The target was a bacterial PilZ domain-containing protein.

Target sequence: MSIVPRISHGILSLTIETKEDLYKSFMPFVVNSGLFIPTSRPYRLGDEVFVLVTLMDEPDKIPVTGKVIWITPKAAQGGRVPGIGIQLSGEDTALVRKIENILAGALNSNRRTYTL

Starting minibinder sequence: PSPKEIRAYLKKKALRIIEEAMKRLKAKVKEAEEEGDKEEAEFLKEQLQLFKSLHKIIRKPMSIPAGRRLVKRLKQAFIHLFGDTEEVRKFLN

All structures and binding effects described here were inferred by computation rather than measured.

The first candidate carried F43V/L54F, both in binder helix 2, where F43 had rested against target H9 and R41, and L54 against target F50 and L52. With these mutations, predicted affinity fell far below that of the starting design. No reliable binding pose emerged. Lost aromatic packing at position 43, crowding at position 54, or both may have been responsible.

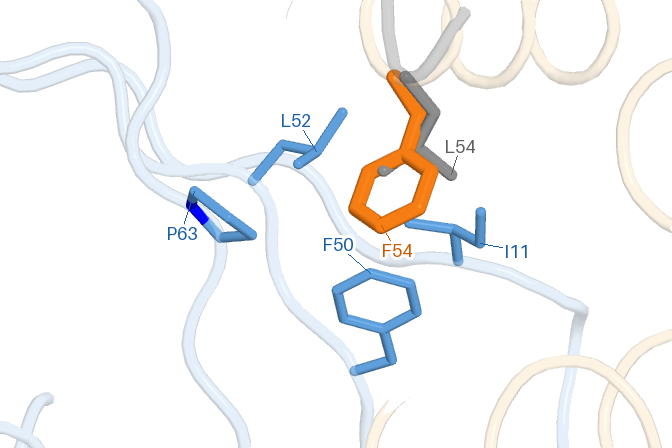
L54F is overlaid on the earlier pose near target I11, F50, L52 and P63, with the old side chain in gray, the new one in orange and target residues in blue. Dashes in these pictures mark polar contacts in a single prediction; only those that persist from model to model count as bonds in the text.

In helix 2 of the starting design, I57 lay against target K61. I57E, applied to this binder, yielded a looser predicted binder, which could not be placed on the target with confidence. Although glutamate could in principle pair with lysine, the result suggested that nonpolar packing along the lysine's hydrocarbon stem was more useful at this position.

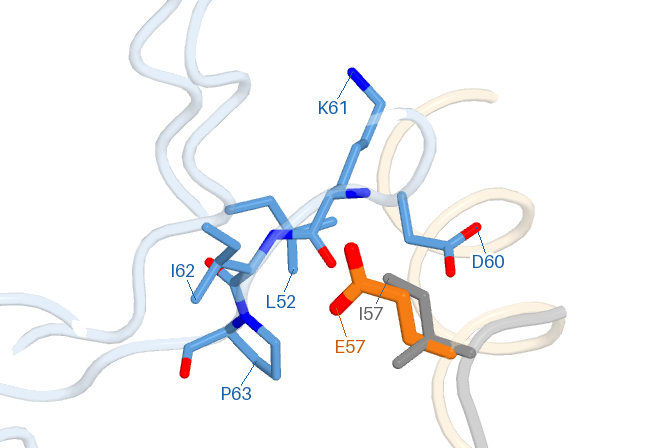
I57E is overlaid on the earlier pose near target L52, D60, K61 and P63.

L54Y changed only the helix 2 leucine that contacted target F50 and L52. In predicted binding, this variant was impaired, and the starting design remained the current lead. Its pose was uncertain. Both candidates with an aromatic residue at position 54 had fared poorly, consistent with a hydrophobic site that fitted leucine but had little room for a ring.

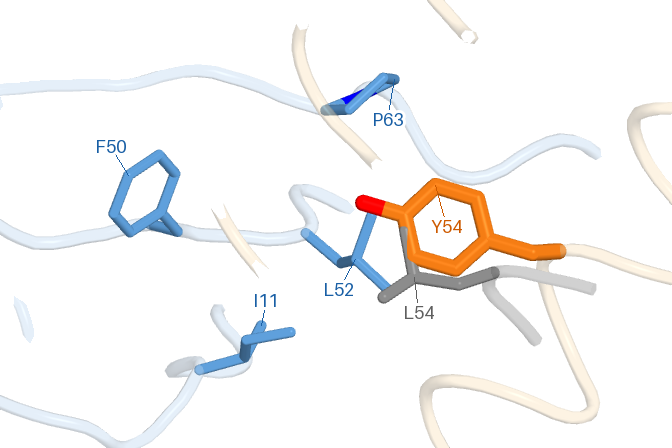
L54Y is shown with target I11, F50, L52 and P63.

S53D placed a carboxylate in helix 2, where serine had touched target K61. What it produced was much tighter predicted binding, and the candidate became the current lead. D53 kept the contact with target K61 and added a salt bridge to it. The gain probably came from giving the lysine a charged partner while binder I57 remained available for nonpolar packing.

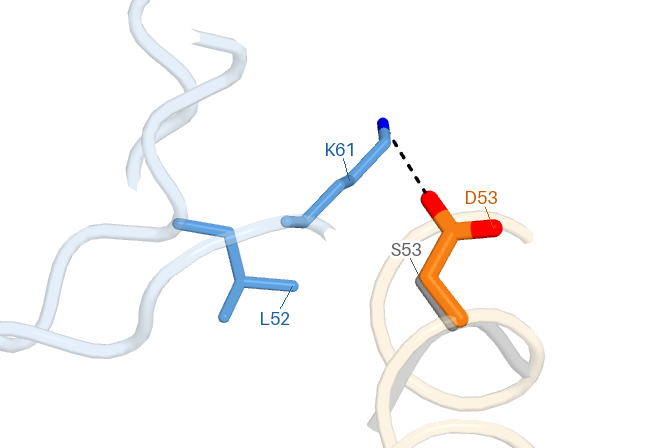
S53D is shown with target L52 and K61.

The next candidate added R69T/F78Y in helix 3. R69 had packed against target E91 and formed a salt bridge with it, whereas F78 had no persistent target contact. With the binder so modified, predicted affinity held about steady, and the pair was not carried forward. T69 hydrogen-bonded to target E91, Y78 still lacked a stable contact, and binder E46 gained a salt bridge to target R41. The new polar interactions may have roughly offset the lost one.

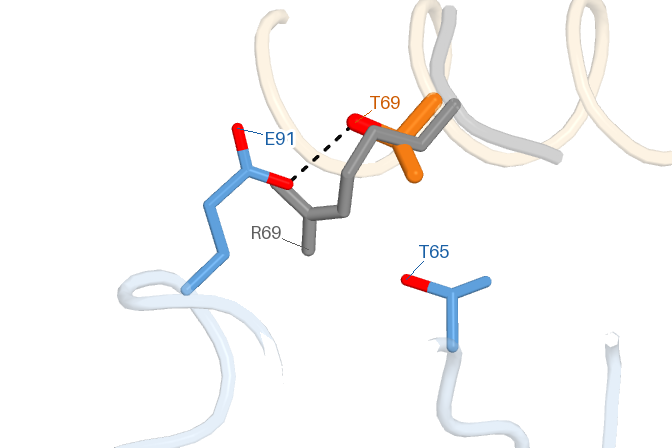
R69T is shown with target T65 and E91.

R73, in helix 3, formed a salt bridge with target E48 and lay across target F50 and T65. R73G, applied to the current lead, yielded a tighter predicted binder and was retained alongside S53D. G73 only grazed target F50 and T65. Elsewhere, binder E46 paired with target R41, and binder R69 exchanged its salt bridge to target E91 for one to target D92, while hydrogen-bonding to the E91 backbone. Glycine usually destabilizes a helix, but removing the long side chain may have let helix 3 settle more comfortably against the target strands.

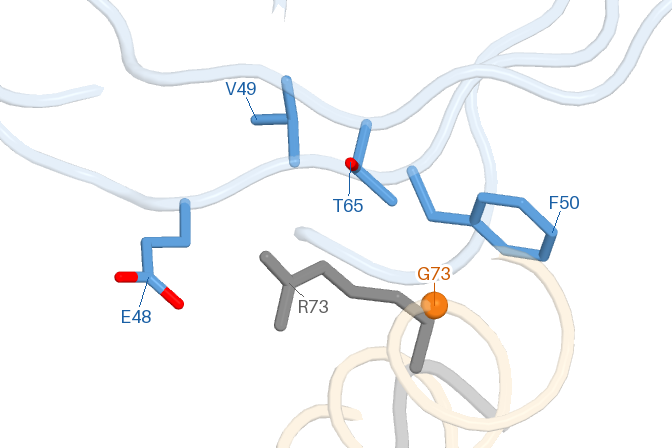
R73G is shown with target E48, V49, F50 and T65.

G73M put a flexible, nonpolar side chain where glycine had made only slight contact with target F50 and T65. In terms of computed binding, the variant was impaired. M73 reached target E48, V49, F50 and T65, but binder L74 lost its packing against target F50, and binder R69 lost its hydrogen bond to the target E91 backbone. The methionine seemed to act as a spacer, making its own contacts at its neighbors' expense.

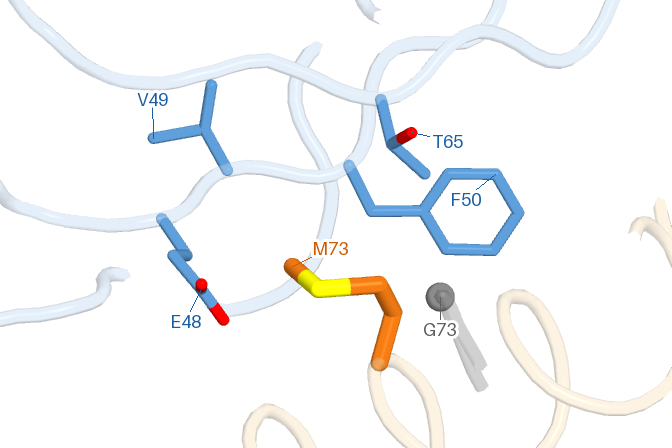
G73M is shown with target E48, V49, F50 and T65.

L70D introduced a charge in helix 3, where leucine had sat against target P63. What this mutation produced was far weaker predicted binding, with no dependable pose. Aspartate would probably have had to shed water beside the nonpolar proline ring without replacing the leucine's hydrophobic packing.

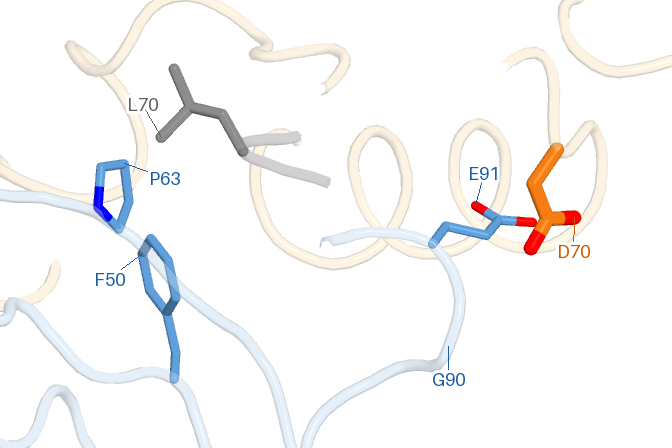
L70D is overlaid on the earlier pose near target F50, P63, G90 and E91.

The binder was next modified through L74F, at a helix 3 leucine that contacted target F50, and its predicted affinity fell. F74 still met target F50. Binder I57 gained contact with target P63, and binder R69 and K72 formed salt bridges with target E91 and E48, respectively. However, binder E46 lost its bridge to target R41, and binder K60 no longer packed against target D60. The larger ring may have shifted the interface into a less favorable fit, although the contacts alone did not explain the decline.

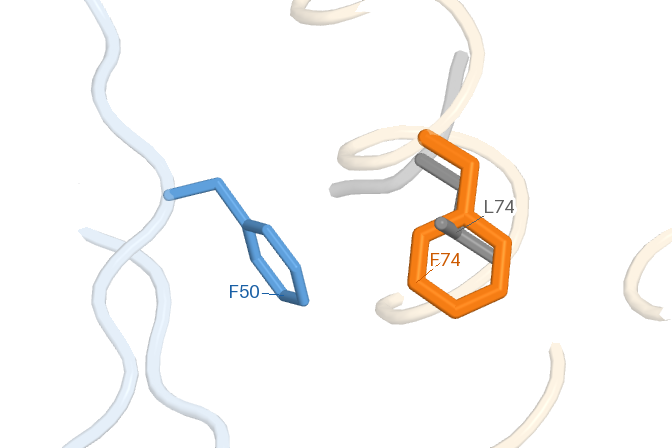
L74F is shown with target F50.

Q47, in helix 2, lay against target G10 and hydrogen-bonded to the backbone of target I11. Applying Q47A yielded a far looser predicted binder. It adopted a different pose, in which A47 merely brushed target I3. Alanine's side chain cannot hydrogen-bond, so the result suggested that the glutamine amide had held helix 2 in register with this target loop.

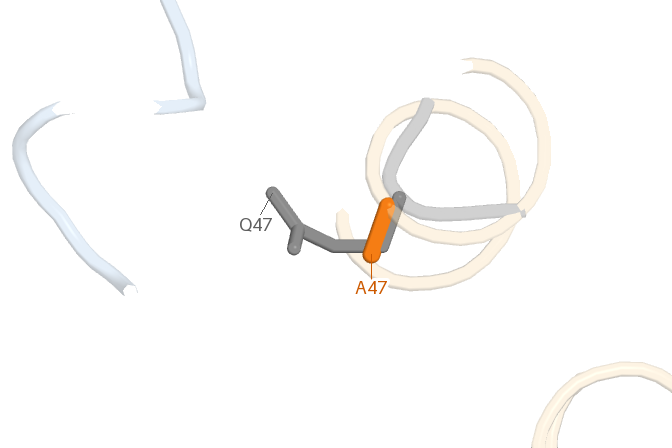
Q47A is shown with the old binder overlaid on the new pose and no target residue close enough to be drawn.

A77Y enlarged a helix 3 residue that sat against target G10. Predicted binding of this variant was severely impaired, and no well-defined complex was obtained. Because glycine has no side chain, the alanine methyl group probably lay close to the target backbone, leaving no space for a tyrosine ring.

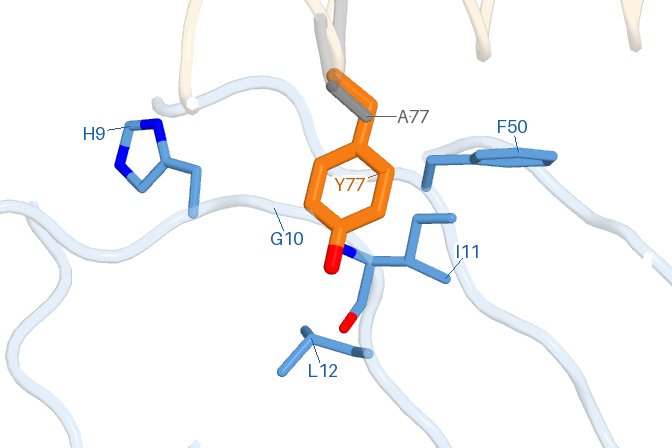
A77Y is overlaid on the earlier pose near target H9, G10, I11, L12 and F50.

F51Y/H80S altered both interface helices. F51 in helix 2 had contacted target I11, while H80 in helix 3 had packed against and hydrogen-bonded to target H9. What the pair produced was essentially unaltered predicted binding, and the current lead stood. Y51 kept the contact with target I11, while S80 still touched target H9 but hydrogen-bonded to the backbone of target G10 instead. The salt bridge from binder E46 to target R41 was lost. Both replacements appeared to preserve enough of the original interactions, though opposing effects could not be excluded.

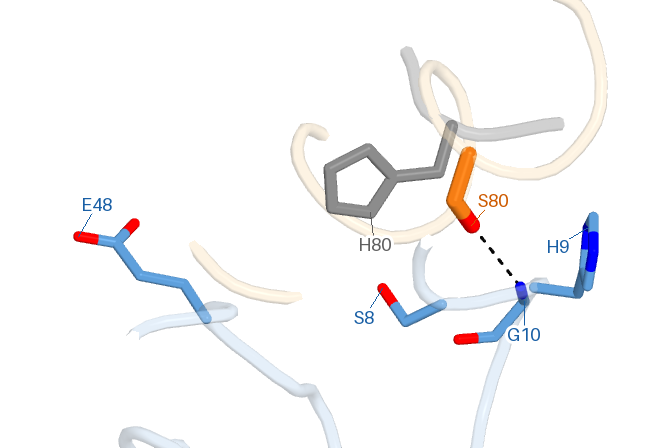
H80S is shown with target S8, H9, G10 and E48.

H80R replaced the same histidine, the partner of target H9, with a longer, positively charged residue. With this single mutation, predicted affinity held roughly steady, and histidine was kept. R80 lay against target H9 without the hydrogen bond, and binder E46 again lost its bridge to target R41. Neither interaction therefore seemed essential.

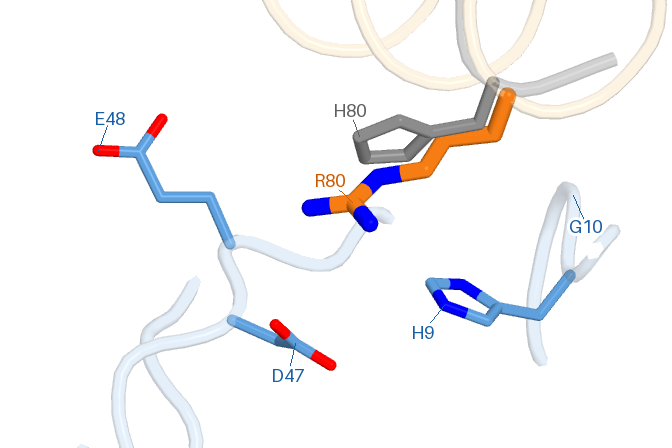
H80R is shown with target H9, G10, D47 and E48.

L50, in helix 2, spanned target I11, S13 and L52. L50A yielded a binder predicted to be about equivalent to the current lead, and was not adopted. A50 retained only the contact with target I11, while binder R69 regained a salt bridge to target E91. Either the leucine's extra packing contributed little, or the new charge pair compensated for its removal.

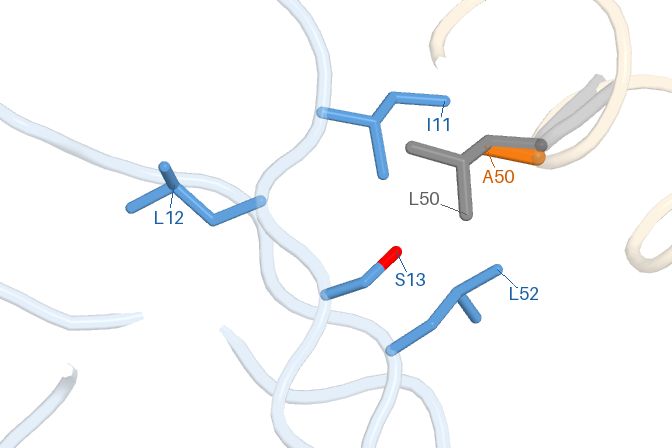
L50A is shown with target I11, L12, S13 and L52.

R69T/Q76I changed two residues in helix 3. R69 had hydrogen-bonded to the backbone of target E91 and had packed and formed a salt bridge with target D92, while Q76 had touched target E48. In predicted binding, this variant was improved, and it became the current lead. T69 rested against target V64, and I76 against target E48, V49 and T65. Binder P65 and R68 gained contacts with target D92 and E91, respectively, and binder K72 paired with target E48, although the bridge from binder E46 to target R41 disappeared. The compact, β-branched side chains may have fitted the target strands more closely. The earlier neutral result with R69T hinted at a role for Q76I, but that candidate also contained F78Y and R73, so neither mutation could be credited alone.

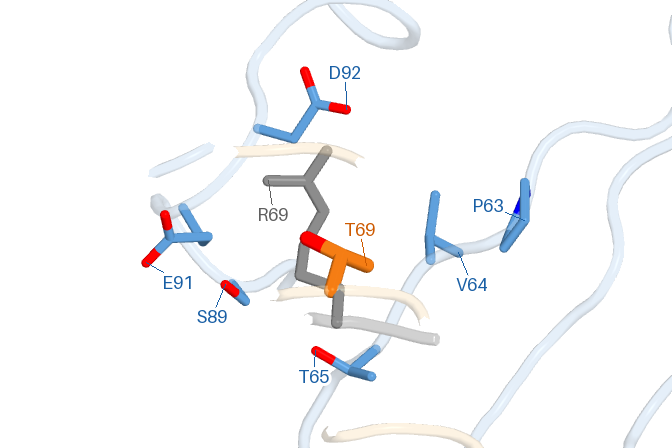
R69T is shown with target P63, V64, T65, E91 and D92.

G73Y installed an aromatic ring at the helix 3 glycine, which still only skimmed target F50 and T65. What it produced was much weaker predicted binding, and glycine was kept. Y73 contacted target E48, V49, F50 and T65, and binder I57, T69 and L70 gained packing against target P63, T65 and F50, respectively. Meanwhile, binder Q47, P65 and R68 lost their respective packing against target I11, D92 and E91. As with arginine and methionine, bulk here probably disturbed the seating of the binder, despite extensive local contact.

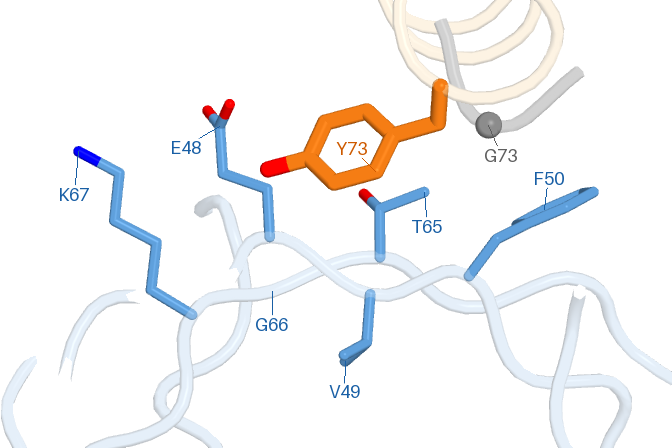
G73Y is shown with target E48, V49, F50, T65, G66 and K67.

The best design overall carried S53D/R69T/R73G/Q76I. It was predicted to bind far better than the starting design, and its interface was modelled with confidence.

Final sequence: PSPKEIRAYLKKKALRIIEEAMKRLKAKVKEAEEEGDKEEAEFLKEQLQLFKDLHKIIRKPMSIPAGRTLVKGLKIAFIHLFGDTEEVRKFLN

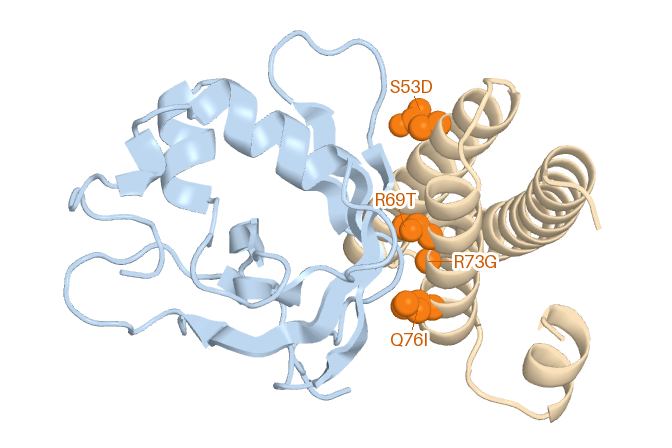
The whole final complex is shown with the target in pale blue, the binder in pale orange and the side chains that differ from the start as orange spheres.

Taken together, the predictions favored a binder that laid helices 2 and 3 closely over the target's H9–I11 loop and the strand surface around F50, L52, P63 and T65. In helix 2, they favored glutamine at 47 to hydrogen-bond to the target backbone, leucine at 54 against target F50 and L52, and aspartate at 53 with a nonpolar residue at 57 to engage target K61. In helix 3, they favored leucines at 70 and 74, very small residues at 73 and 77, and threonine at 69 together with isoleucine at 76. Binder positions 50, 51 and 80 tolerated the replacements tried, while the role of F43 was not isolated. The predictions disfavored removing the amide at 47, placing acidic residues at 57 or 70, introducing aromatic rings at 54, 74 or 77, and putting a large side chain at 73, even one that touched more of the target.